# Antibody recognition of a Helicobacter methyltransferase domain

The site on this FkbM domain-containing methyltransferase from Helicobacter posed a problem of mixed chemistry. Aromatic and aliphatic side chains lay among serines, threonines and charged groups, spread over helices, strands and loops. An antibody Fv had to cover the nonpolar patches while satisfying the polar groups between them. Every structure described here, and every gain, loss or lack of change in binding, is a computed estimate rather than a measurement.

Target sequence: MKIDTDGFDFKVLRSARETLEMHKPCIYFEWDKFHLEAQNENVLSIFSFLGELGYEWAIIYDNFGNLLCTISTSDTQNLALLMKYTKISNCNIFYYDVLLFHSISDCEEYLRYKGV

Starting Fv: VH: QVQLQQSDAELVKPGASVKISCKASGYDLTIHFLHWVKQKPEQGLEWIGYILAKLGSIKYNEKFKGKATLTADKSSSTAYMQLNSLTSEDSAVYFCKMRYKGYWGQGTTLTVSS VL: DIVMTQSQKFMSTSLGNRVSVTCKASQNLYGFLAWFQQKPGQSPKTLIYSATYRRSGVPDRFTGSGSGTDFTLTINNVQSEDLAEYFCQQSLNFQLTFGGGTKLEIK

Computed backbone of the complex, before any changes:
């Protein structure tokens, strides 16, 4: 299941808690500091919520659609560095697209499909 | 229902080793970060480390390096913690726990007695 | 290491009252905060995750609040079964640290 939060506030994602626990769909959302702050969301707190539901693995795309890295939702130090990077002058990266998996095996399978 | 089942209490002599088990039923614990925690009465809780068995990822609290060894058996969905060179300071209740669904094991009481 | 402080070691209250257990972190947790309950002789039970979300099966009278470094577990309409010790836990960067606990006595 794809949950597209483009144009939705993150309250919709948080309200889908039961669906996430039951069906364990992969999740795809825009991780944008400006939109998060406009919704009174801490930039990292969504990963706490999703990680506690079992979404421990994320694939990060830059805003040009390039696969940038994989990262655990427990890796708050590097997640914070990714968000800090969007604040550097001369940076053309203002946000990321995040693809989350409930299982490491699904993440590995997806990466194989993408030729990584 | 017990979400994580730990092995029975242990009474051992100083200098010995012990191996505590933590088993999941109905799901695969090897794809989750499994943490180990020490609790002493009136002294609180201490994090020992984690194992993520699927990826072979292990991290220890510096205090427990050399004291604890974390392993897992993927085929039985069972994690293990071995404690070496036991002293009375190792007497405690030991828990396994997961971030996933907030699961805690029931605890394993270790008593090190001279 | 992130230090988690629960300044109240003991609290006493009456049935039906509202109590608040506080927890202070030595640095911003970004919402990576959980609360758990431990009754005497029992294993811990996670009540709250991500600072404010109740685990399935946790009564509505338990609420988590706070952000940054200051967090609160509020128990409304205290019941006799709430006699327990309450702990906060942080989980930044793969690591766990715990508050010292707050023992709630009823009456």
């Amino acid at each position: 299941m794809k949950i597209d939060t483009d144009g939705f506030d993150f309250k919709v994602l948080r309200s889908a808690r039961e669906t996430l626990e039951m069906h364990k769909p992969c999740i795809y959302f825009e991780w944008d500091k400006f939109h998060l702050e406009a919704q009174n969301e801490n930039v990292l707190s969504i990963f706490s919520f999703l990680g506690e539901l079992g979404y421990e693995w994320a694939i990060i795309y830059d805003n040009f659609g390039n696969l940038l890295c994989t990262i655990s939702t427990s890796d708050t130090q590097n997640l914070a560095l990714l968000m800090k990077y969007t604040k550097i002058s001369n940076c053309n990266i203002f946000y990321y697209d995040v693809l989350l998996f409930h299982s490491i095996s699904d993440c590995e399978e997806y990466l194989r499909y993408k030729g990584v | 229902q017990v979400q994580l089942q730990q092995s029975d209490a242990e009474l051992v002599k100083p200098g010995a080793s012990v191996k505590i088990s933590c088993k999941a039923s109905g799901y695969d614990l090897t794809i989750h970060f499994l943490h180990w925690v020490k609790q002493k009465p009136e002294q609180g809780l201490e994090w020992i480390g984690y194992i993520l068995a699927k990826l072979g990822s292990i991290k220890y609290n510096e205090k427990f390096k050399g004291k604890a060894t974390l392993t897992a058996d993927k085929s039985s969905s069972t994690a293990y913690m071995q404690l070496n060179s036991l002293t009375s300071e190792d007497s405690a209740v030991y828990f396994c726990k997961m971030r996933y669904k907030g699961y805690w094991g029931q605890g394993t009481t270790l008593t090190v007695s001279s | 290491d992130i230090v988690m402080t629960q300044s109240q070691k003991f609290m006493s209250t009456s049935l039906g009252n509202r109590v608040s257990v506080t927890c202070k972190a030595s640095q911003n947790l970004y919402g990576f905060l959980a609360w758990f309950q431990q009754k005497p002789g029992q294993s811990p039970k996670t009540l709250i995750y991500s600072a404010t979300y109740r685990r399935s099966g946790v009564p509505d009278r338990f609420t988590g609040s706070g952000s940054g470094t200051d967090f609160t577990l509020t128990i409304n309409n205290v019941q006799s079964e709430d006699l327990a010790e309450y702990f906060c836990q942080q989980s930044l960067n793969f690591q766990l640290t715990f508050g010292g606990g707050t023992k709630l006595e009823i009456k």

The prefixes H: and L: mark the antibody's heavy and light chains, each numbered sequentially; residues without a prefix belong to the target. Each candidate was made from, and compared with, the best design so far.

1. The pair H:L55M and L:F32L was predicted to impair binding severely. H:Leu55 in CDR-H2 had rested on Trp57 and Ile104, and L:Phe32 in CDR-L1 on Leu44, Phe47, Ser48 and Thr76. No reliable pose emerged. Losing the broad aromatic ring may have mattered, but the two effects could not be separated.

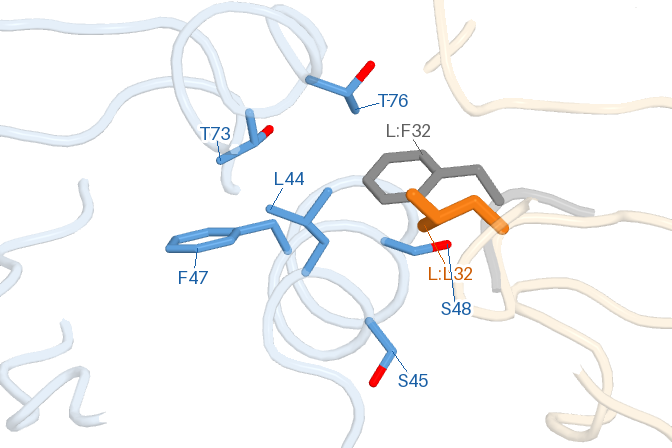
L:F32L laid onto the earlier pose near Leu44, Phe47, Ser48 and Thr76, with the old side chain gray, the new one orange and target residues blue. These views use one predicted model apiece and draw its polar contacts as dashes; the description keeps to bonds found in a majority of the models.

2. Together, L:F32M and L:S50R were expected to hurt binding badly. The model could not place this candidate with confidence. The ring at L:32 was again gone, and the small L:Ser50, which had hydrogen-bonded to Ser48 and the Phe49 backbone, became a long cation that may not have fitted.

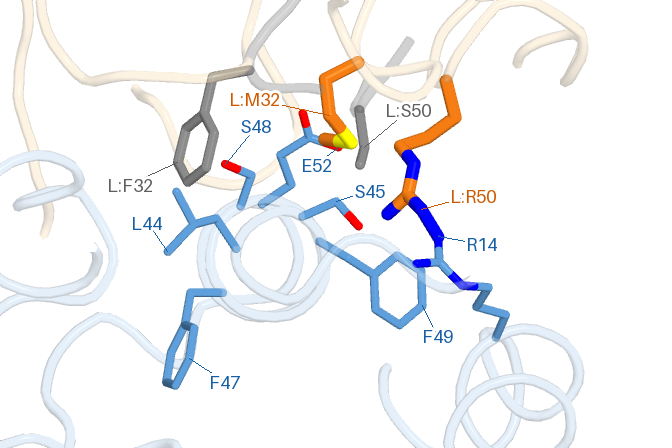
L:S50R and L:F32M with Arg14, Leu44, Phe47, Ser48 and Phe49.

3. On its own, L:G31L was predicted to diminish binding sharply. The glycine backbone in CDR-L1 had hydrogen-bonded to Ser48, whereas leucine left the pose uncertain. A bulky side chain probably crowded this close approach or disturbed the loop's conformation.

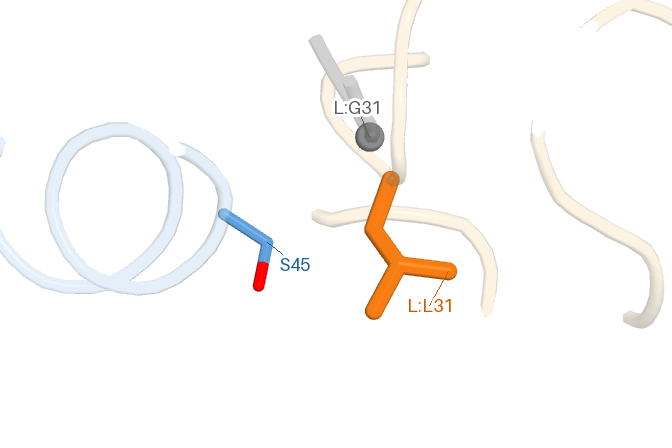
L:G31L laid onto the earlier pose beside Ser45.

4. Lengthening a CDR-L3 amide through L:N93Q was predicted to impair binding greatly. Asparagine had made backbone hydrogen bonds with Ser74 and Thr76 and also bonded to Gln77; glutamine kept no stable contact. Although the L:Leu92 backbone picked up Thr76, L:Phe94 lost its packing on Ser72 and backbone bond to Ser74. One extra methylene apparently unsettled the loop.

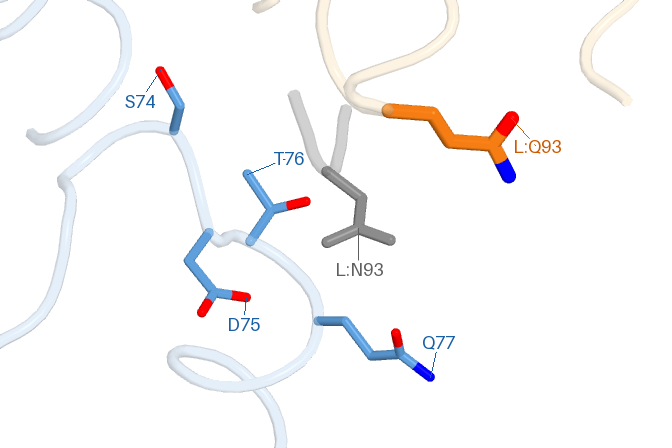
L:N93Q with Ser74, Asp75, Thr76 and Gln77.

5. The combination of H:I31P, L:Y30K and L:Y49R was expected to hurt binding considerably. The original residues had covered, respectively, Ile104, Asn42 with Leu44, and Phe49 with Glu52. No dependable pose remained. Trading rings for cations and constraining CDR-H1 with proline were both plausible causes.

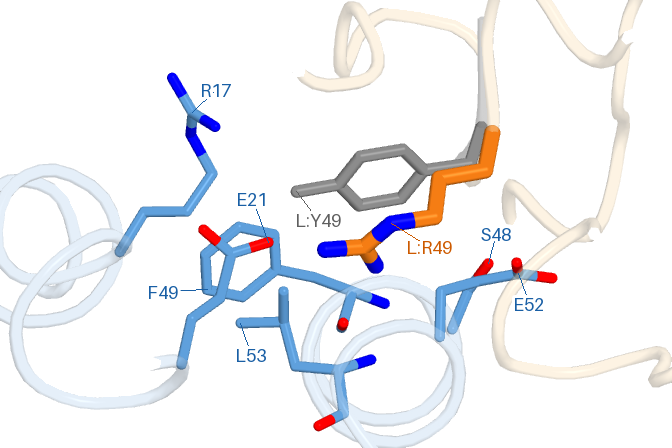
L:Y49R laid onto the earlier pose near Arg17, Phe49, Glu52 and Leu53.

6. With H:H32R, H:R99E and L:S50I, the candidate was predicted to diminish binding steeply. H:His32 had only grazed Glu56, but H:Arg99 in CDR-H3 had lain against Gly51 and Glu52 and hydrogen-bonded to Thr73 and Ser74. Charge reversal near target glutamates may have been repulsive, and isoleucine lacked the hydroxyl of L:Ser50. No trustworthy pose was available to test either idea.

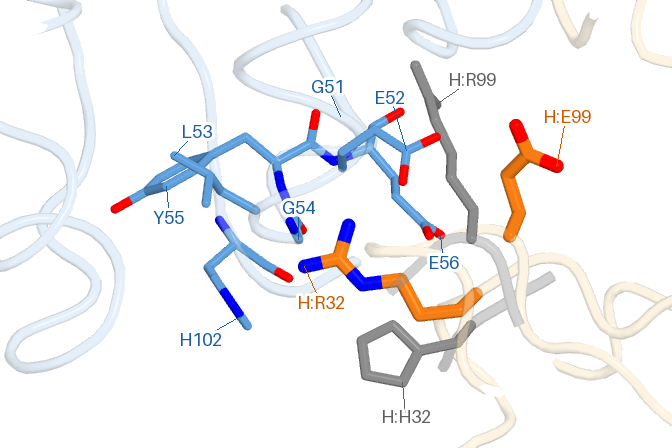
H:R99E and H:H32R laid onto the earlier pose near Gly51, Glu52, Glu56 and His102.

7. The single substitution H:K54Y was predicted to improve binding. Lysine in CDR-H2 had packed only on Ile104. Tyrosine extended that contact along the helix to Ser105 and Glu108 and hydrogen-bonded to Glu108. A rigid ring with a polar tip seemed to suit this mixed surface, and the candidate became the best design so far.

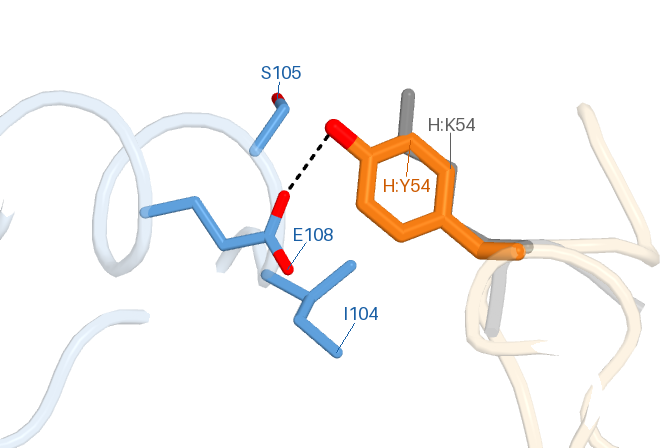
H:K54Y with Ile104, Ser105 and Glu108.

8. Combining H:F33E, H:Y100G and L:F32W was predicted to impair binding heavily. H:Phe33 had covered Trp57 and Ser72, and H:Tyr100 had covered Leu53, Gly54 and His102. Both rings disappeared while the one at L:32 grew. The pose was unresolved, so no single substitution could be blamed.

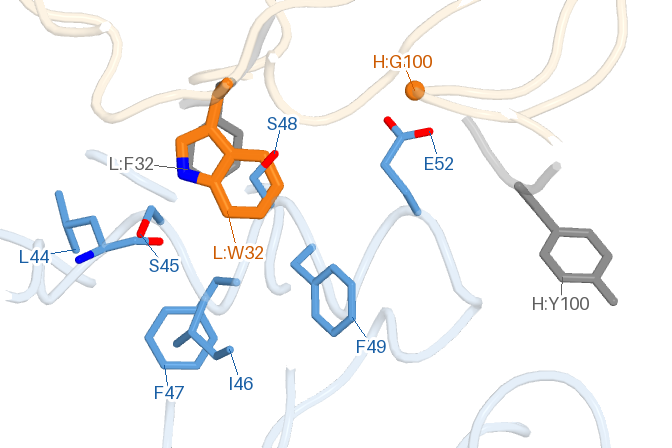
L:F32W and H:Y100G laid onto the earlier pose near Leu44, Phe47, Ser48 and Glu52.

9. The set H:K101L, L:F32W and L:L92F was predicted to boost binding. L:Trp32 kept contact with Phe47, Ser48 and Thr76, reached Ser74 and hydrogen-bonded to the Leu44 backbone, which a phenyl ring cannot do. L:Phe92 added Leu44 to its Thr76 contact. Where lysine had merely brushed Glu52, H:Leu101 paired backbones with it and packed on Glu21. H:His32 and H:Phe33 gained bonds to Glu56, although H:Phe33 left Trp57 and L:Asn93 lost its Ser74 bond. All three substitutions were carried forward, sharing the credit.

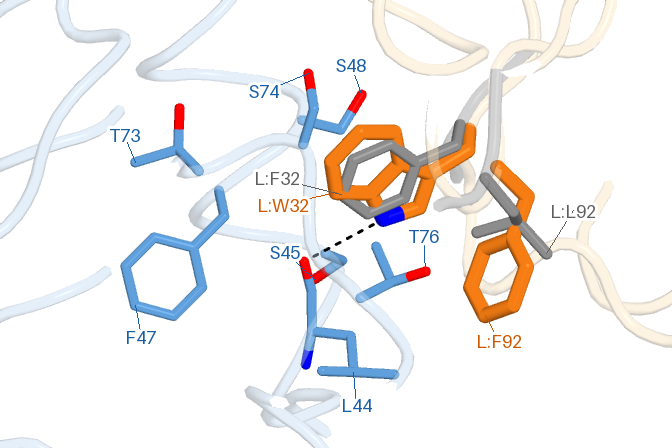
L:F32W and L:L92F with Leu44, Phe47, Ser48, Ser74 and Thr76.

10. Introducing H:F33E, L:W32V and L:Y53I was expected to hurt binding markedly. H:Glu33 bonded to Ser74 but gave up Glu56 and Ser72. L:Val32 reached only Leu44 and Thr76, without the indole's hydrogen bond, and L:Ile53 lost tyrosine's bond to Arg14 and packing on Arg17. The pose shifted, and new contacts elsewhere apparently could not make up for the missing rings.

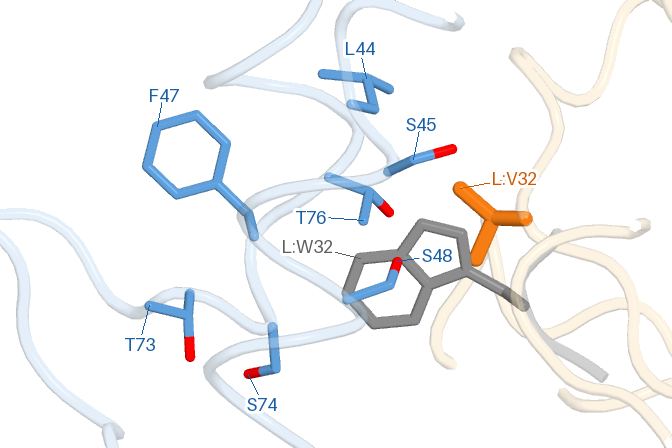
L:W32V with Leu44, Phe47, Ser48, Ser74 and Thr76.

11. L:G31S, L:R54E and L:N93L were jointly predicted to diminish binding. L:Ser31 only skimmed Ser45 and Ser48, while L:Glu54 gained a backbone bond to Arg17. L:Leu93 lost asparagine's backbone bond to Thr76, which passed to L:Phe92. As in candidate 4, L:Phe94 lost its Ser72 packing and Ser74 bond, suggesting that asparagine organized this loop.

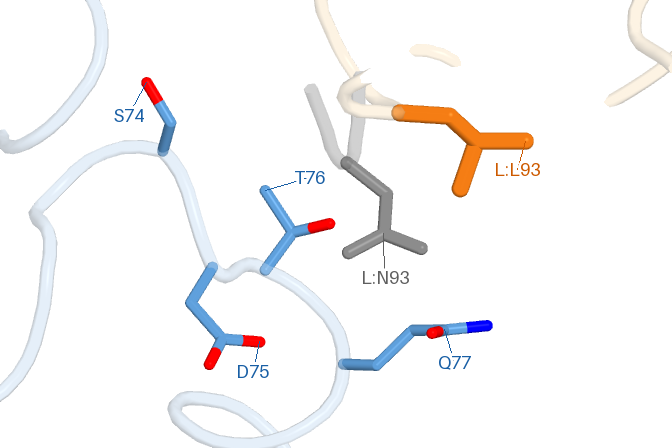
L:N93L with Ser74, Asp75, Thr76 and Gln77.

12. Shrinking a CDR-H3 side chain through H:Y100S was predicted to impair binding substantially. Serine touched Glu52 and hydrogen-bonded to Glu56, but abandoned the ring's contacts with Leu53, Gly54 and His102. Its neighbour H:Arg99 also lost a bond to the Phe47 backbone. The new polar contact seemed a poor exchange for aromatic packing.

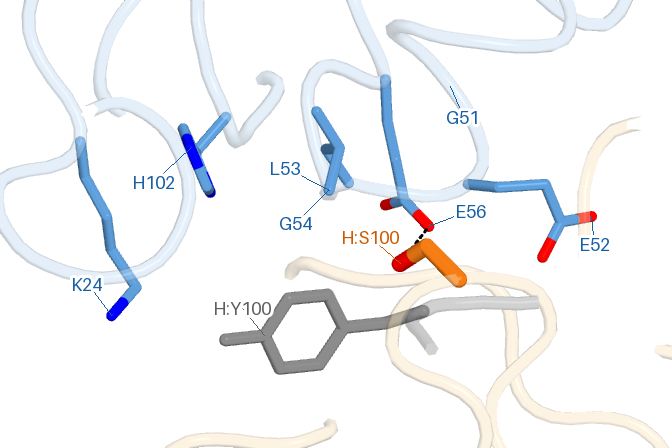
H:Y100S with Glu52, Leu53, Gly54, Glu56 and His102.

13. A candidate carrying H:L101S, L:Y49W and L:R54Y was expected to hurt binding severely. H:Leu101 had engaged Glu21 and Glu52, L:Tyr49 had sat against Phe49, Glu52 and Leu53, and L:Arg54 had scarcely met Arg17. An indole at L:49 may have been too large, but without a credible pose the cause stayed open.

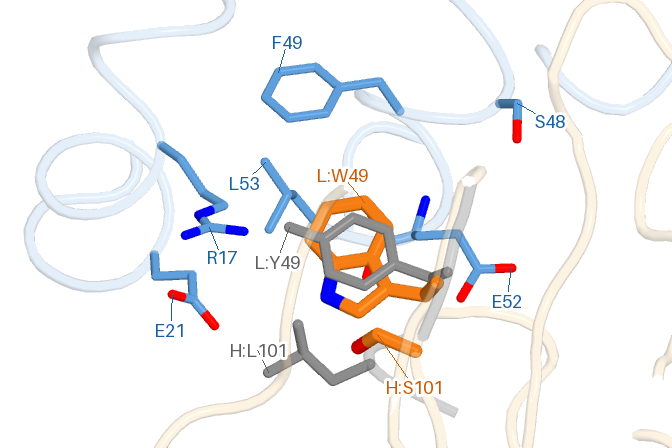
L:Y49W and H:L101S laid onto the earlier pose near Glu21, Phe49, Glu52 and Leu53.

14. By itself, H:L55R was predicted to diminish binding drastically. Leucine had bridged Trp57 and Ile104; arginine yielded no convincing complex. A long, charged side chain was probably ill suited to this nonpolar patch, despite the nearby Glu108.

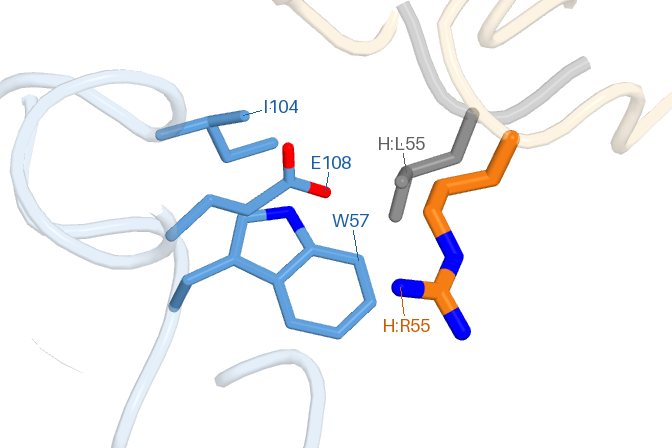
H:L55R laid onto the earlier pose near Trp57, Ile104 and Glu108.

15. Pairing H:I31L with L:Y49F was predicted to improve binding. H:Leu31, like isoleucine, made only glancing contacts around Ile104. The framework residue L:Phe49 kept the target's Phe49, Glu52 and Leu53 and added Arg17, while H:Leu101 left Glu21. Shedding a hydroxyl may have eased burial of the ring, though neither substitution was tested alone. Both were kept.

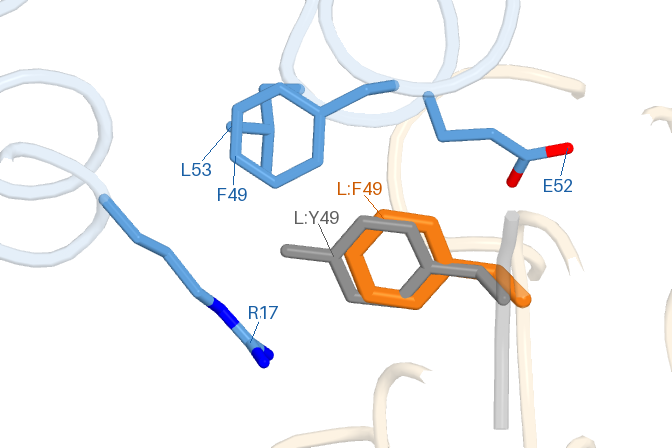
L:Y49F with Arg17, Phe49, Glu52 and Leu53.

16. The substitutions H:L31Q and L:F92H were expected to hurt binding. H:Gln31 gained hydrogen bonds to the Ile104 and Ser105 backbone, but L:His92 kept only Thr76 and lost Leu44. H:Phe33 left Ser72, and H:Arg99 lost Gly51 and its Phe47 backbone bond. These losses may have outweighed the new bonds and the added packing by L:Tyr30 and L:Trp32.

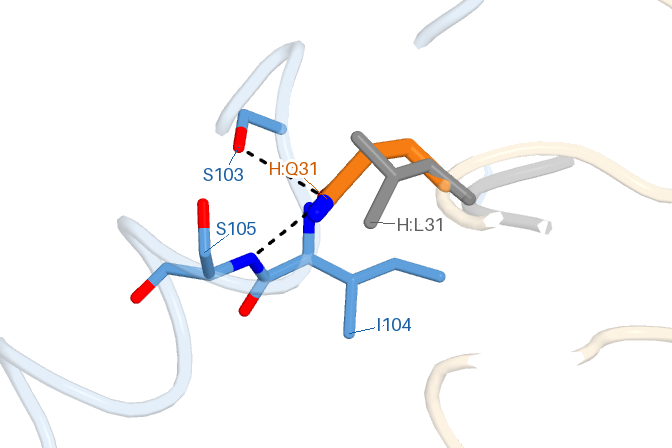
H:L31Q with Ser103, Ile104 and Ser105.

17. Making H:H32Y alongside the reversion L:F49Y was predicted to impair binding. H:Tyr32 hydrogen-bonded to His102 in place of histidine's partner Glu56, and H:Phe33 lost its backbone bond to Glu56. L:Tyr49 no longer packed on Arg17 or Leu53. This agreed with a preference for phenylalanine at L:49, without isolating it.

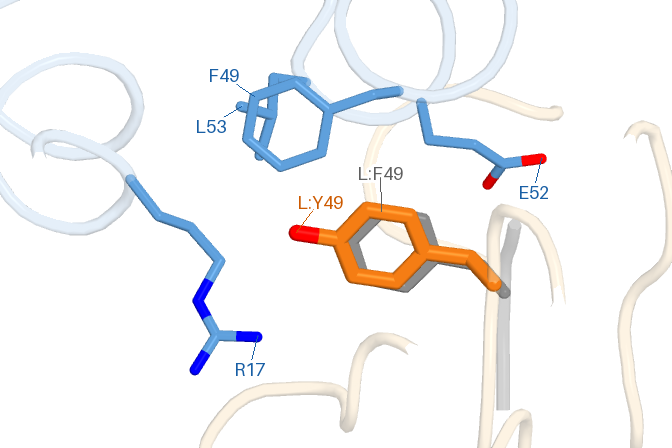
L:F49Y with Arg17, Phe49, Glu52 and Leu53.

Candidate 15 was the best overall, carrying H:I31L, H:K54Y, H:K101L, L:F32W, L:Y49F and L:L92F. Its interface was modelled with confidence, and it was predicted to boost binding greatly over the starting Fv.

Final Fv: VH: QVQLQQSDAELVKPGASVKISCKASGYDLTLHFLHWVKQKPEQGLEWIGYILAYLGSIKYNEKFKGKATLTADKSSSTAYMQLNSLTSEDSAVYFCKMRYLGYWGQGTTLTVSS VL: DIVMTQSQKFMSTSLGNRVSVTCKASQNLYGWLAWFQQKPGQSPKTLIFSATYRRSGVPDRFTGSGSGTDFTLTINNVQSEDLAEYFCQQSFNFQLTFGGGTKLEIK

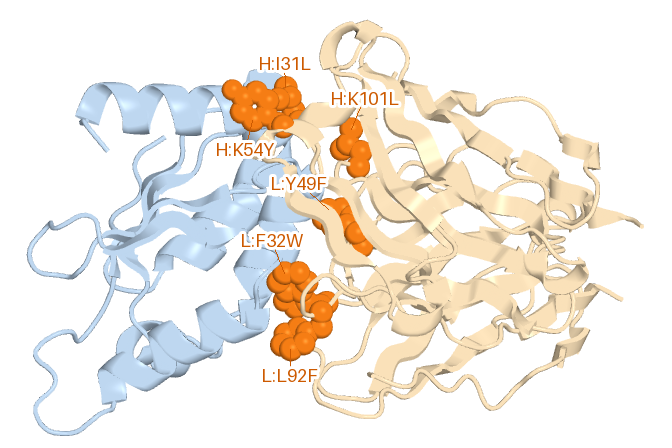
The whole final complex, with the target pale blue, the antibody pale orange and side chains that differ from the start as orange spheres.

For this target, the predictions favored aromatic coverage anchored by well-placed hydrogen bonds. Single substitutions gave the clearest guidance: tyrosine at H:54 for Ile104 and Glu108, leucine at H:55 for Trp57 and Ile104, tyrosine at H:100 for Leu53, Gly54 and His102, glycine at L:31, and asparagine at L:93 beside the loop from Ser74 to Gln77.

Combined substitutions pointed, less certainly, to tryptophan at L:32 and phenylalanine at L:92 around Leu44 and Thr76, phenylalanine at L:49 against the target's Phe49 and Leu53, and leucine at H:101 beside Glu52. They also supported keeping H:His32 and H:Phe33 at Glu56, H:Arg99 at Thr73 and Ser74, a small hydroxyl at L:50 for Ser48, and L:Tyr53 at Arg14. The predictions argued against shrinking interface rings, putting charge on nonpolar patches, adding bulk at L:31, and gaining a hydrogen bond at the expense of established packing.